Designing a nanobody against a Nocardia LuxR family regulatory protein

The target, a regulatory LuxR family protein from Nocardia, or possibly one domain of it: MSVDSISLDRVDSQVLAQLCSGVKDETAAREMDVSVRTYRRYVARILRILNAKSRFQAGIKVAELGLVDIG

The starting nanobody, numbered sequentially like the target: QVQLQESGGGTVQPGGSLKLSCSAAPEIISRVNGMGWFRQAPGQEREFVAGILLHFGKTYYADSVKGRFTISRDNAMNAVYLQMNSVKAEDTAVYYCAASSRLGPLISEEVYDYWGQGTQVTVSS

Co-folded model of the target and the binder:
Amino acid sequence: MSVDSISLDRVDSQVLAQLCSGVKDETAAREMDVSVRTYRRYVARILRILNAKSRFQAGIKVAELGLVDIG
Amino acid sequence: QVQLQESGGGTVQPGGSLKLSCSAAPEIISRVNGMGWFRQAPGQEREFVAGILLHFGKTYYADSVKGRFTISRDNAMNAVYLQMNSVKAEDTAVYYCAASSRLGPLISEEVYDYWGQGTQVTVSS
Repeated sequence: MSVDSISLDRVDSQVLAQLCSGVKDETAAREMDVSVRTYRRYVARILRILNAKSRFQAGIKVAELGLVDIG
Repeated sequence: QVQLQESGGGTVQPGGSLKLSCSAAPEIISRVNGMGWFRQAPGQEREFVAGILLHFGKTYYADSVKGRFTISRDNAMNAVYLQMNSVKAEDTAVYYCAASSRLGPLISEEVYDYWGQGTQVTVSS
């Protein structure tokens, strides 16, 4: 694979996994025991770390990293 | 203080089963994104066995164990298990638990930051 790995803390990894699961922000926030506003702040941080302009681009980066099976 | 604690090692007959466990200490959990197992037989280099990305759930297996070994994680994502089925003499080794702060492929030793002390698995006829 062309992209090997990235170093994230566990909270950021959990946020990224939640985004890729397709759940609504409210559900993800509840599962992480944080407010929706806090969850969205974490999403913004993850987008900056990934140099992604949108959640869609973040999903593309996740696929490039091989973190999910595309088939 | 012990950062990774393996358990479950022992002696098993060929064709038998054994389950290994590994738990990560609280002080490293926030940095752990993946966990896996390596093994080293006498006179051999340590080799990858299996790995799992804790939040994504993706698994990796060495070809030599595919279909026989299964890696899984606990609900709290602080521990992993290696179910060893249909064991063979060549599975005899010290099995090491390892943990990685990286999010990506888990098949190389270089991505793992934490290592357990190892647990002996002996397959004897």

None of these binders has been made or tested, so every structure and binding effect is a prediction.

If I29D and S30N in the binder's CDR1 were made along with Y60L in CDR2, would you expect a stronger or weaker binder? Far weaker, by prediction. Originally, I29 rests against target R10, S30 forms a backbone hydrogen bond with it, and Y60 grazes target G66. The variant cannot be placed reliably on the target, and no single mutation can be blamed. We keep the starting design.

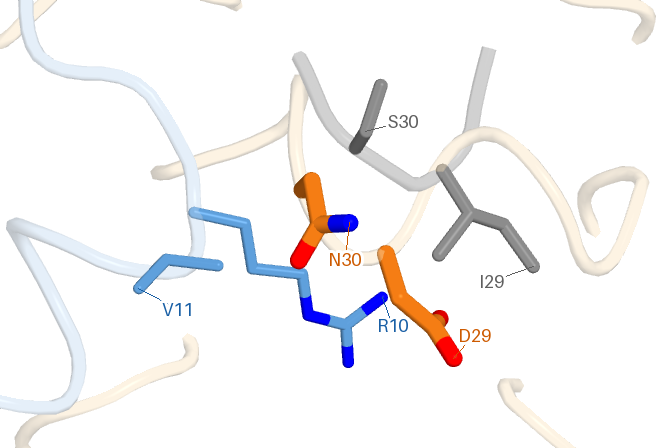
Binder mutations S30N and I29D near target R10 and V11, overlaid on the earlier pose, with old side chains gray, new ones orange and target residues blue. In every panel, a dashed line is a polar contact in that particular model; the text goes by what most predictions agree on, which may be fewer bonds.

Can you estimate whether K58R, in CDR2, improves, impairs or maintains binding? It likely maintains it. The lysine hydrogen-bonds to the backbone of target G66, leans on L67 and forms a salt bridge with D69. Arginine gives up the salt bridge but lies along target L67, V68 and D69, bonding to the backbone of G66 and V68. Binder Y60 also gains a bond to G66. The trade appears even, and we set it aside.

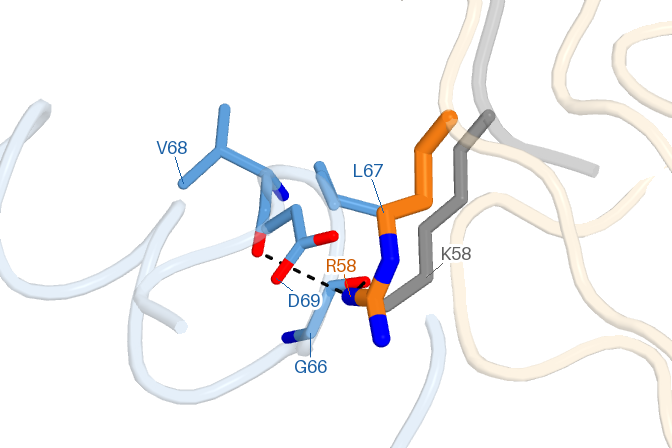
Binder K58R beside target G66, L67, V68 and D69.

Should K58R combined with S30D and, in CDR3, P105R be considered a downgrade? No, it is a predicted upgrade. D30 keeps the backbone bond to target R10, and R58 again lies along L67 to D69. Where proline only brushed target D4 and L65, R105 settles against G66. Since K58R alone changed little, the gain plausibly involves one or both of the others. All three mutations enter the current lead.

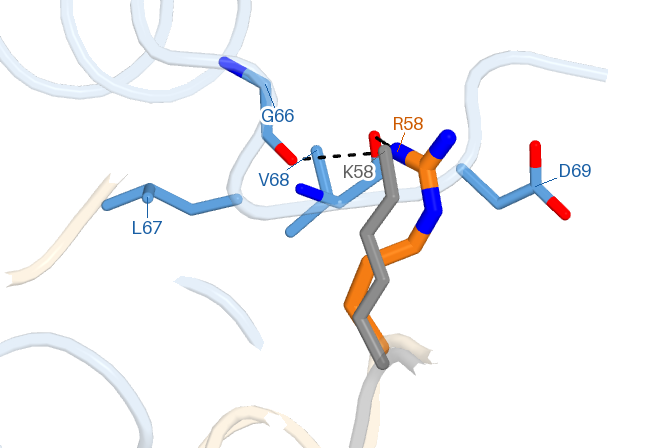
Binder K58R with target residues G66 through D69.

Would I29V with R102V, in CDR3, give a stronger or weaker binder? Neither; predicted binding is comparable. The shorter V29 almost loses touch with target R10. V102 still sits against target S5, but without arginine's hydrogen bond, which suggests that bond is dispensable. Neither mutation is kept.

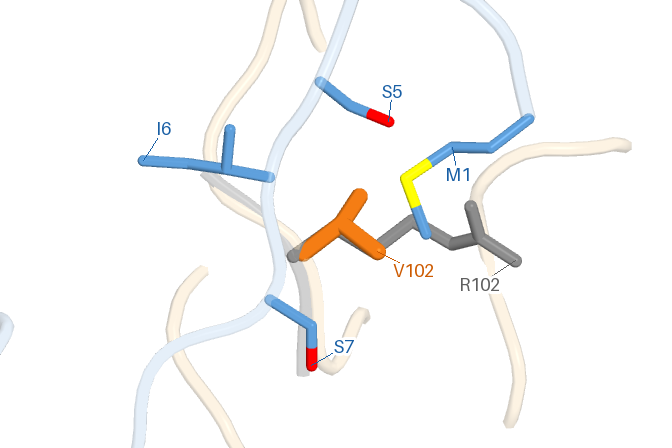
Binder R102V near target M1, S5, I6 and S7.

What is your estimate for F56I in CDR2: does it improve, impair or maintain binding? It likely impairs it severely. The phenylalanine nestles among target L16, A17 and C20 on a helix and L67 and V68 on a loop. With isoleucine, no dependable binding arrangement emerges. Both side chains are hydrophobic, so this patch probably needs the reach and flat face of the ring. F56 stays.

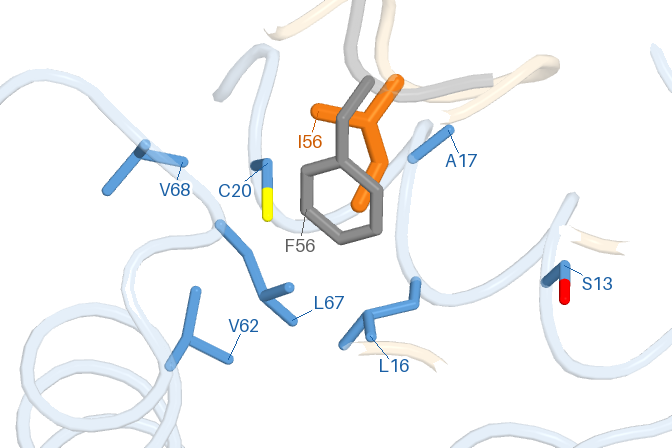
Binder F56I amid target S13, L16, A17, C20, V62, L67 and V68.

We would like to know whether L103H, in CDR3, is a downgrade from the current lead. Is it? Yes, and a large one by prediction. L103 pairs its backbone with target I6 while its side chain tucks against L8, S13 and L67. The histidine variant finds no convincing placement, presumably because a polar ring suits this largely greasy site poorly. We retain leucine.

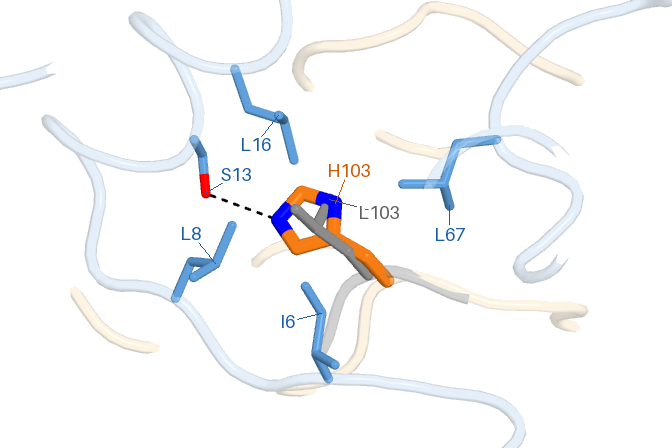
Binder L103H among target I6, L8, S13, L16 and L67.

If H55Q were made in CDR2, would you call the result stronger or weaker? Stronger, as modelled. Histidine hydrogen-bonds to target R10 and touches R10, S13 and Q14, whereas glutamine touches only S13 and Q14. Elsewhere, binder L103 gains contact with target I6, and binder I29 loses a backbone bond to R10. A flexible amide may fit this polar helix face more easily, though the contacts do not really explain the gain. Q55 joins the current lead.

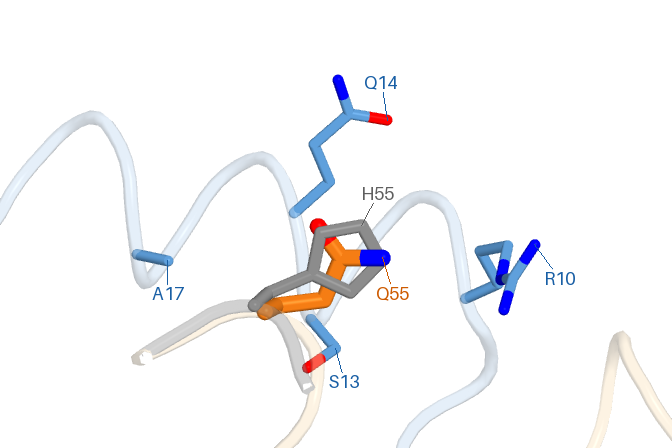
Binder H55Q facing target R10, S13, Q14 and A17.

Does N33R, in CDR1, improve, impair or maintain binding? It likely maintains it. Asparagine hydrogen-bonds to target S13 and the backbone of L8. Arginine keeps the L8 bond, swaps S13 for the backbone of D9, and lies against D9 and R10. Binder D30 gains a salt bridge with target R10, but R10 loses its contact with binder I29 and its backbone bonds with D30 and framework M77. Gains and losses seem to cancel, so N33 remains.

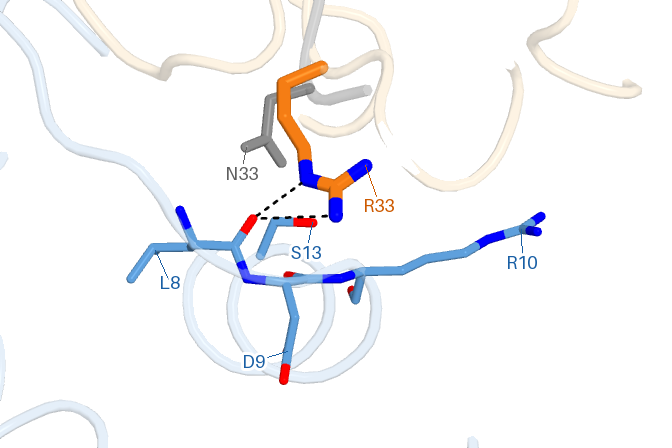
Binder N33R next to target L8, D9, R10 and S13.

Is a variant carrying G34S in CDR1, Q55H and R102V a downgrade? Yes, a steep predicted downgrade. Position 34 makes no lasting target contact as either glycine or serine. H55 returns to target R10, V102 only skims S5 to S7, and binder L103 loses touch with target I6. Reversing the helpful H55Q may cost something, and serine might disturb the loop where glycine fitted, but this step cannot separate the causes. We discard all three.

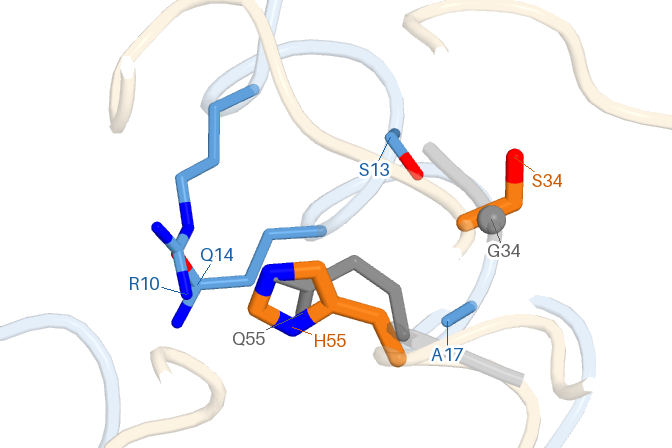
Binder Q55H and G34S, with target R10, S13, Q14 and A17.

Would you expect I29Y to bind more strongly or more weakly? More weakly, according to the prediction. Isoleucine lies against target R10, while tyrosine holds no stable contact with the target. The backbone bonds from binder D30 and M77 to R10 disappear too. Since the smaller valine was tolerated earlier, a bulky ring probably unsettles the arrangement around R10. The current lead stands.

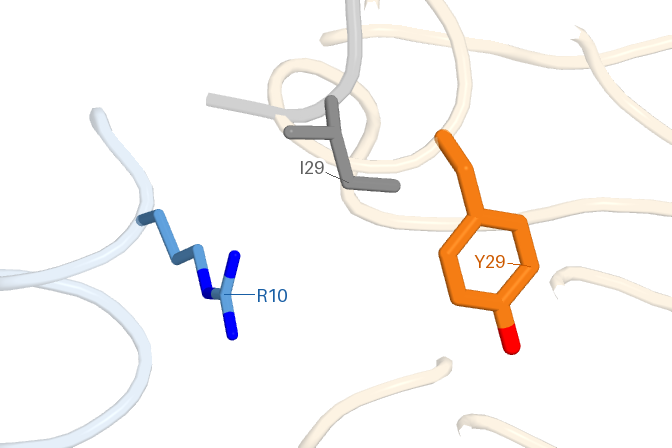
Binder I29Y near target R10.

How would you estimate F56Y, R102I and L103V together: improved, impaired or maintained binding? Likely impaired, and heavily. Beforehand, F56 contacts target L16, A17, L67 and V68, R102 bonds to S5, and L103 contacts I6, L8 and L67. Afterwards, the complex is too uncertain to read. Tyrosine brings a hydroxyl to one hydrophobic site and valine shortens the reach into another, so either could be responsible, although R102I cannot be excluded. None is carried forward.

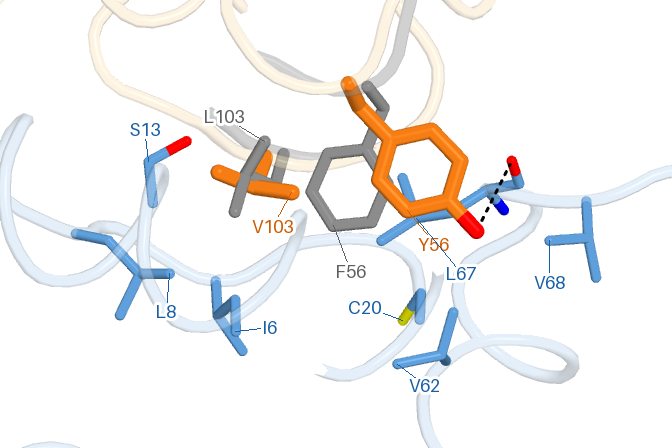
Binder L103V and F56Y, with target I6, L8, S13, C20, V62, L67 and V68.

Should we count L53Y, in CDR2, as a downgrade from the current lead? Yes, a predicted downgrade. Both side chains rest on target L67, and binder R58 even gains bonds to the backbone of target G66 and V68. The contacts do not account for the loss, though the larger ring may fit awkwardly. L53 stays.

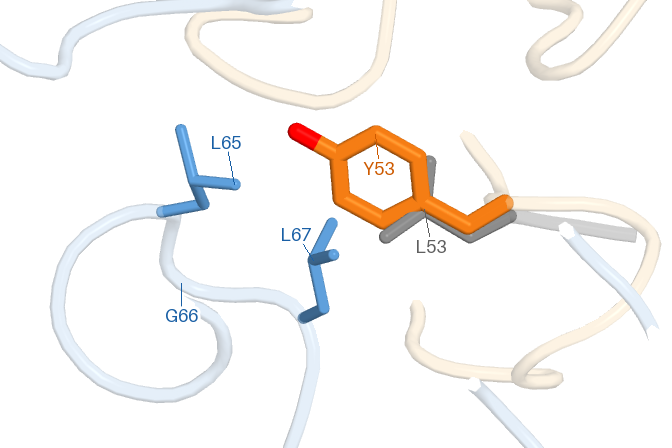
Binder L53Y beside target L65, G66 and L67.

If G104T were made in CDR3, would the binder be stronger or weaker? Stronger, in the prediction. Glycine has no side chain and makes only glancing contact with target D4, S5, L65 and L67. Threonine hydrogen-bonds to the backbone of D4 and presses against S5, while binder E110 and V111 now meet target V3. A small side chain with both a hydroxyl and a methyl seems well suited to holding this N-terminal stretch. T104 goes into the current lead.

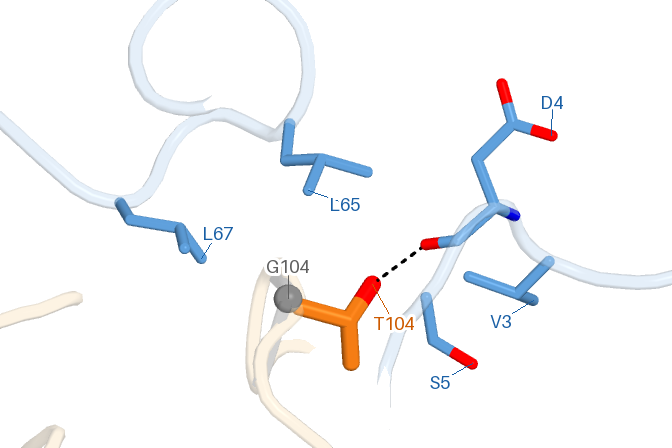
Binder G104T with target V3, D4, S5, L65 and L67.

Would you estimate that S101M, in CDR3, improves, impairs or maintains binding? It likely maintains it. Serine and methionine both hydrogen-bond to target S7 through their own backbone, and the longer side chain adds no contact. We keep serine.

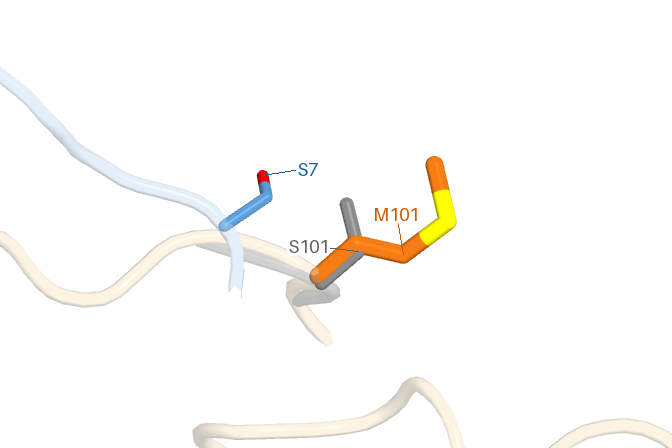
Binder S101M beside target S7.

Does pairing I29T with Y60F amount to a downgrade? No, to a predicted upgrade. I29 by now only grazes target R10, whereas T29 makes a backbone hydrogen bond to it. F60 lacks tyrosine's hydroxyl and loses the bond to target G66, but binder R58 now bonds to the backbone of G66 and V68. These gains may outweigh a new, potentially repulsive approach of binder D30 to target D9. We cannot divide the credit, and both mutations enter the current lead.

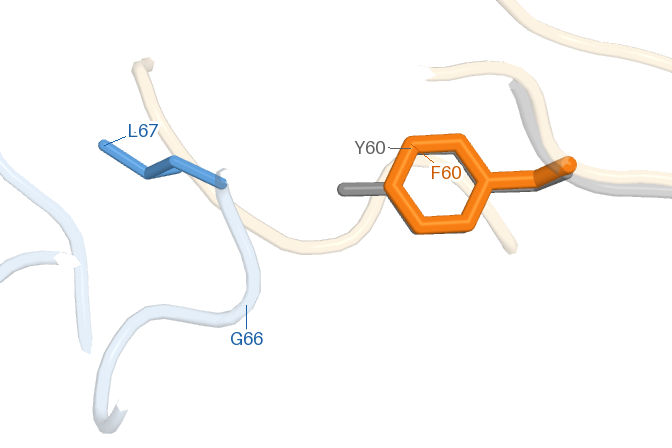
Binder Y60F near target G66 and L67.

And if S101L were made, would you call the result stronger or weaker? Neither; it is computed to be comparable. Leucine preserves the backbone bond to target S7, as methionine did, while binder R105 slips away from target G66. The side chain at 101 appears to matter little, and serine stays.

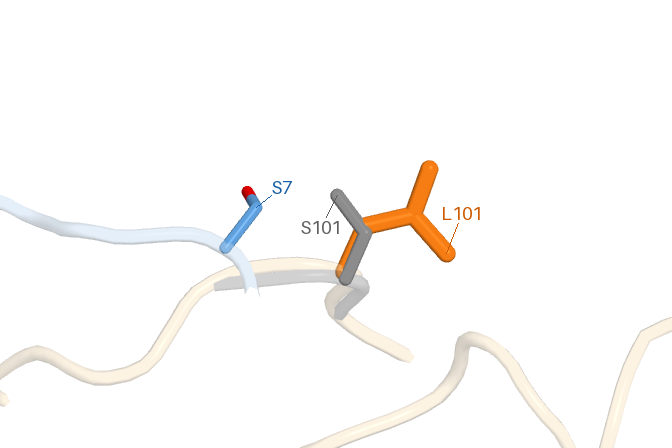
Binder S101L next to target S7.

The best design overall carries I29T, S30D, H55Q, K58R, Y60F, G104T and P105R. It is predicted to bind far better than the start, with a confidently modelled interface.

Its sequence: QVQLQESGGGTVQPGGSLKLSCSAAPEITDRVNGMGWFRQAPGQEREFVAGILLQFGRTFYADSVKGRFTISRDNAMNAVYLQMNSVKAEDTAVYYCAASSRLTRLISEEVYDYWGQGTQVTVSS

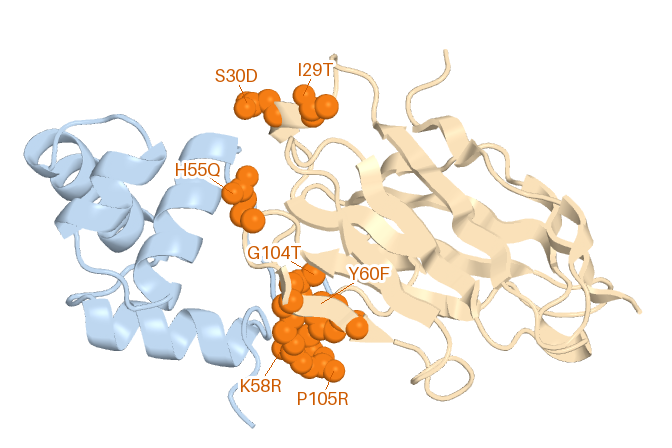
The final complex, with the target pale blue, the binder pale orange and side chains that differ from the start as orange spheres.

What, then, does this target want from a binder? The predictions favor a hydrophobic core built around target L67: phenylalanine at binder position 56, reaching L16, A17, C20 and V68, leucine at 103, reaching I6 and L8, and leucine at 53. They disfavor isoleucine at 56, histidine at 103 and tyrosine at 53.

Around that core, they favor hydrogen bonds, many involving backbone. Binder residues 101 to 104 follow the target's N-terminal stretch, with threonine preferred to glycine at 104 and some freedom of side chain at 101 and 102. Glutamine at 55 suits target S13 and Q14, while lysine or arginine at 58 serves the loop from G66 to D69. Target R10 is held by binder residues 29 and 30 and framework residues 76 to 78, and there the predictions favor a compact side chain at 29, avoiding the bulk of tyrosine.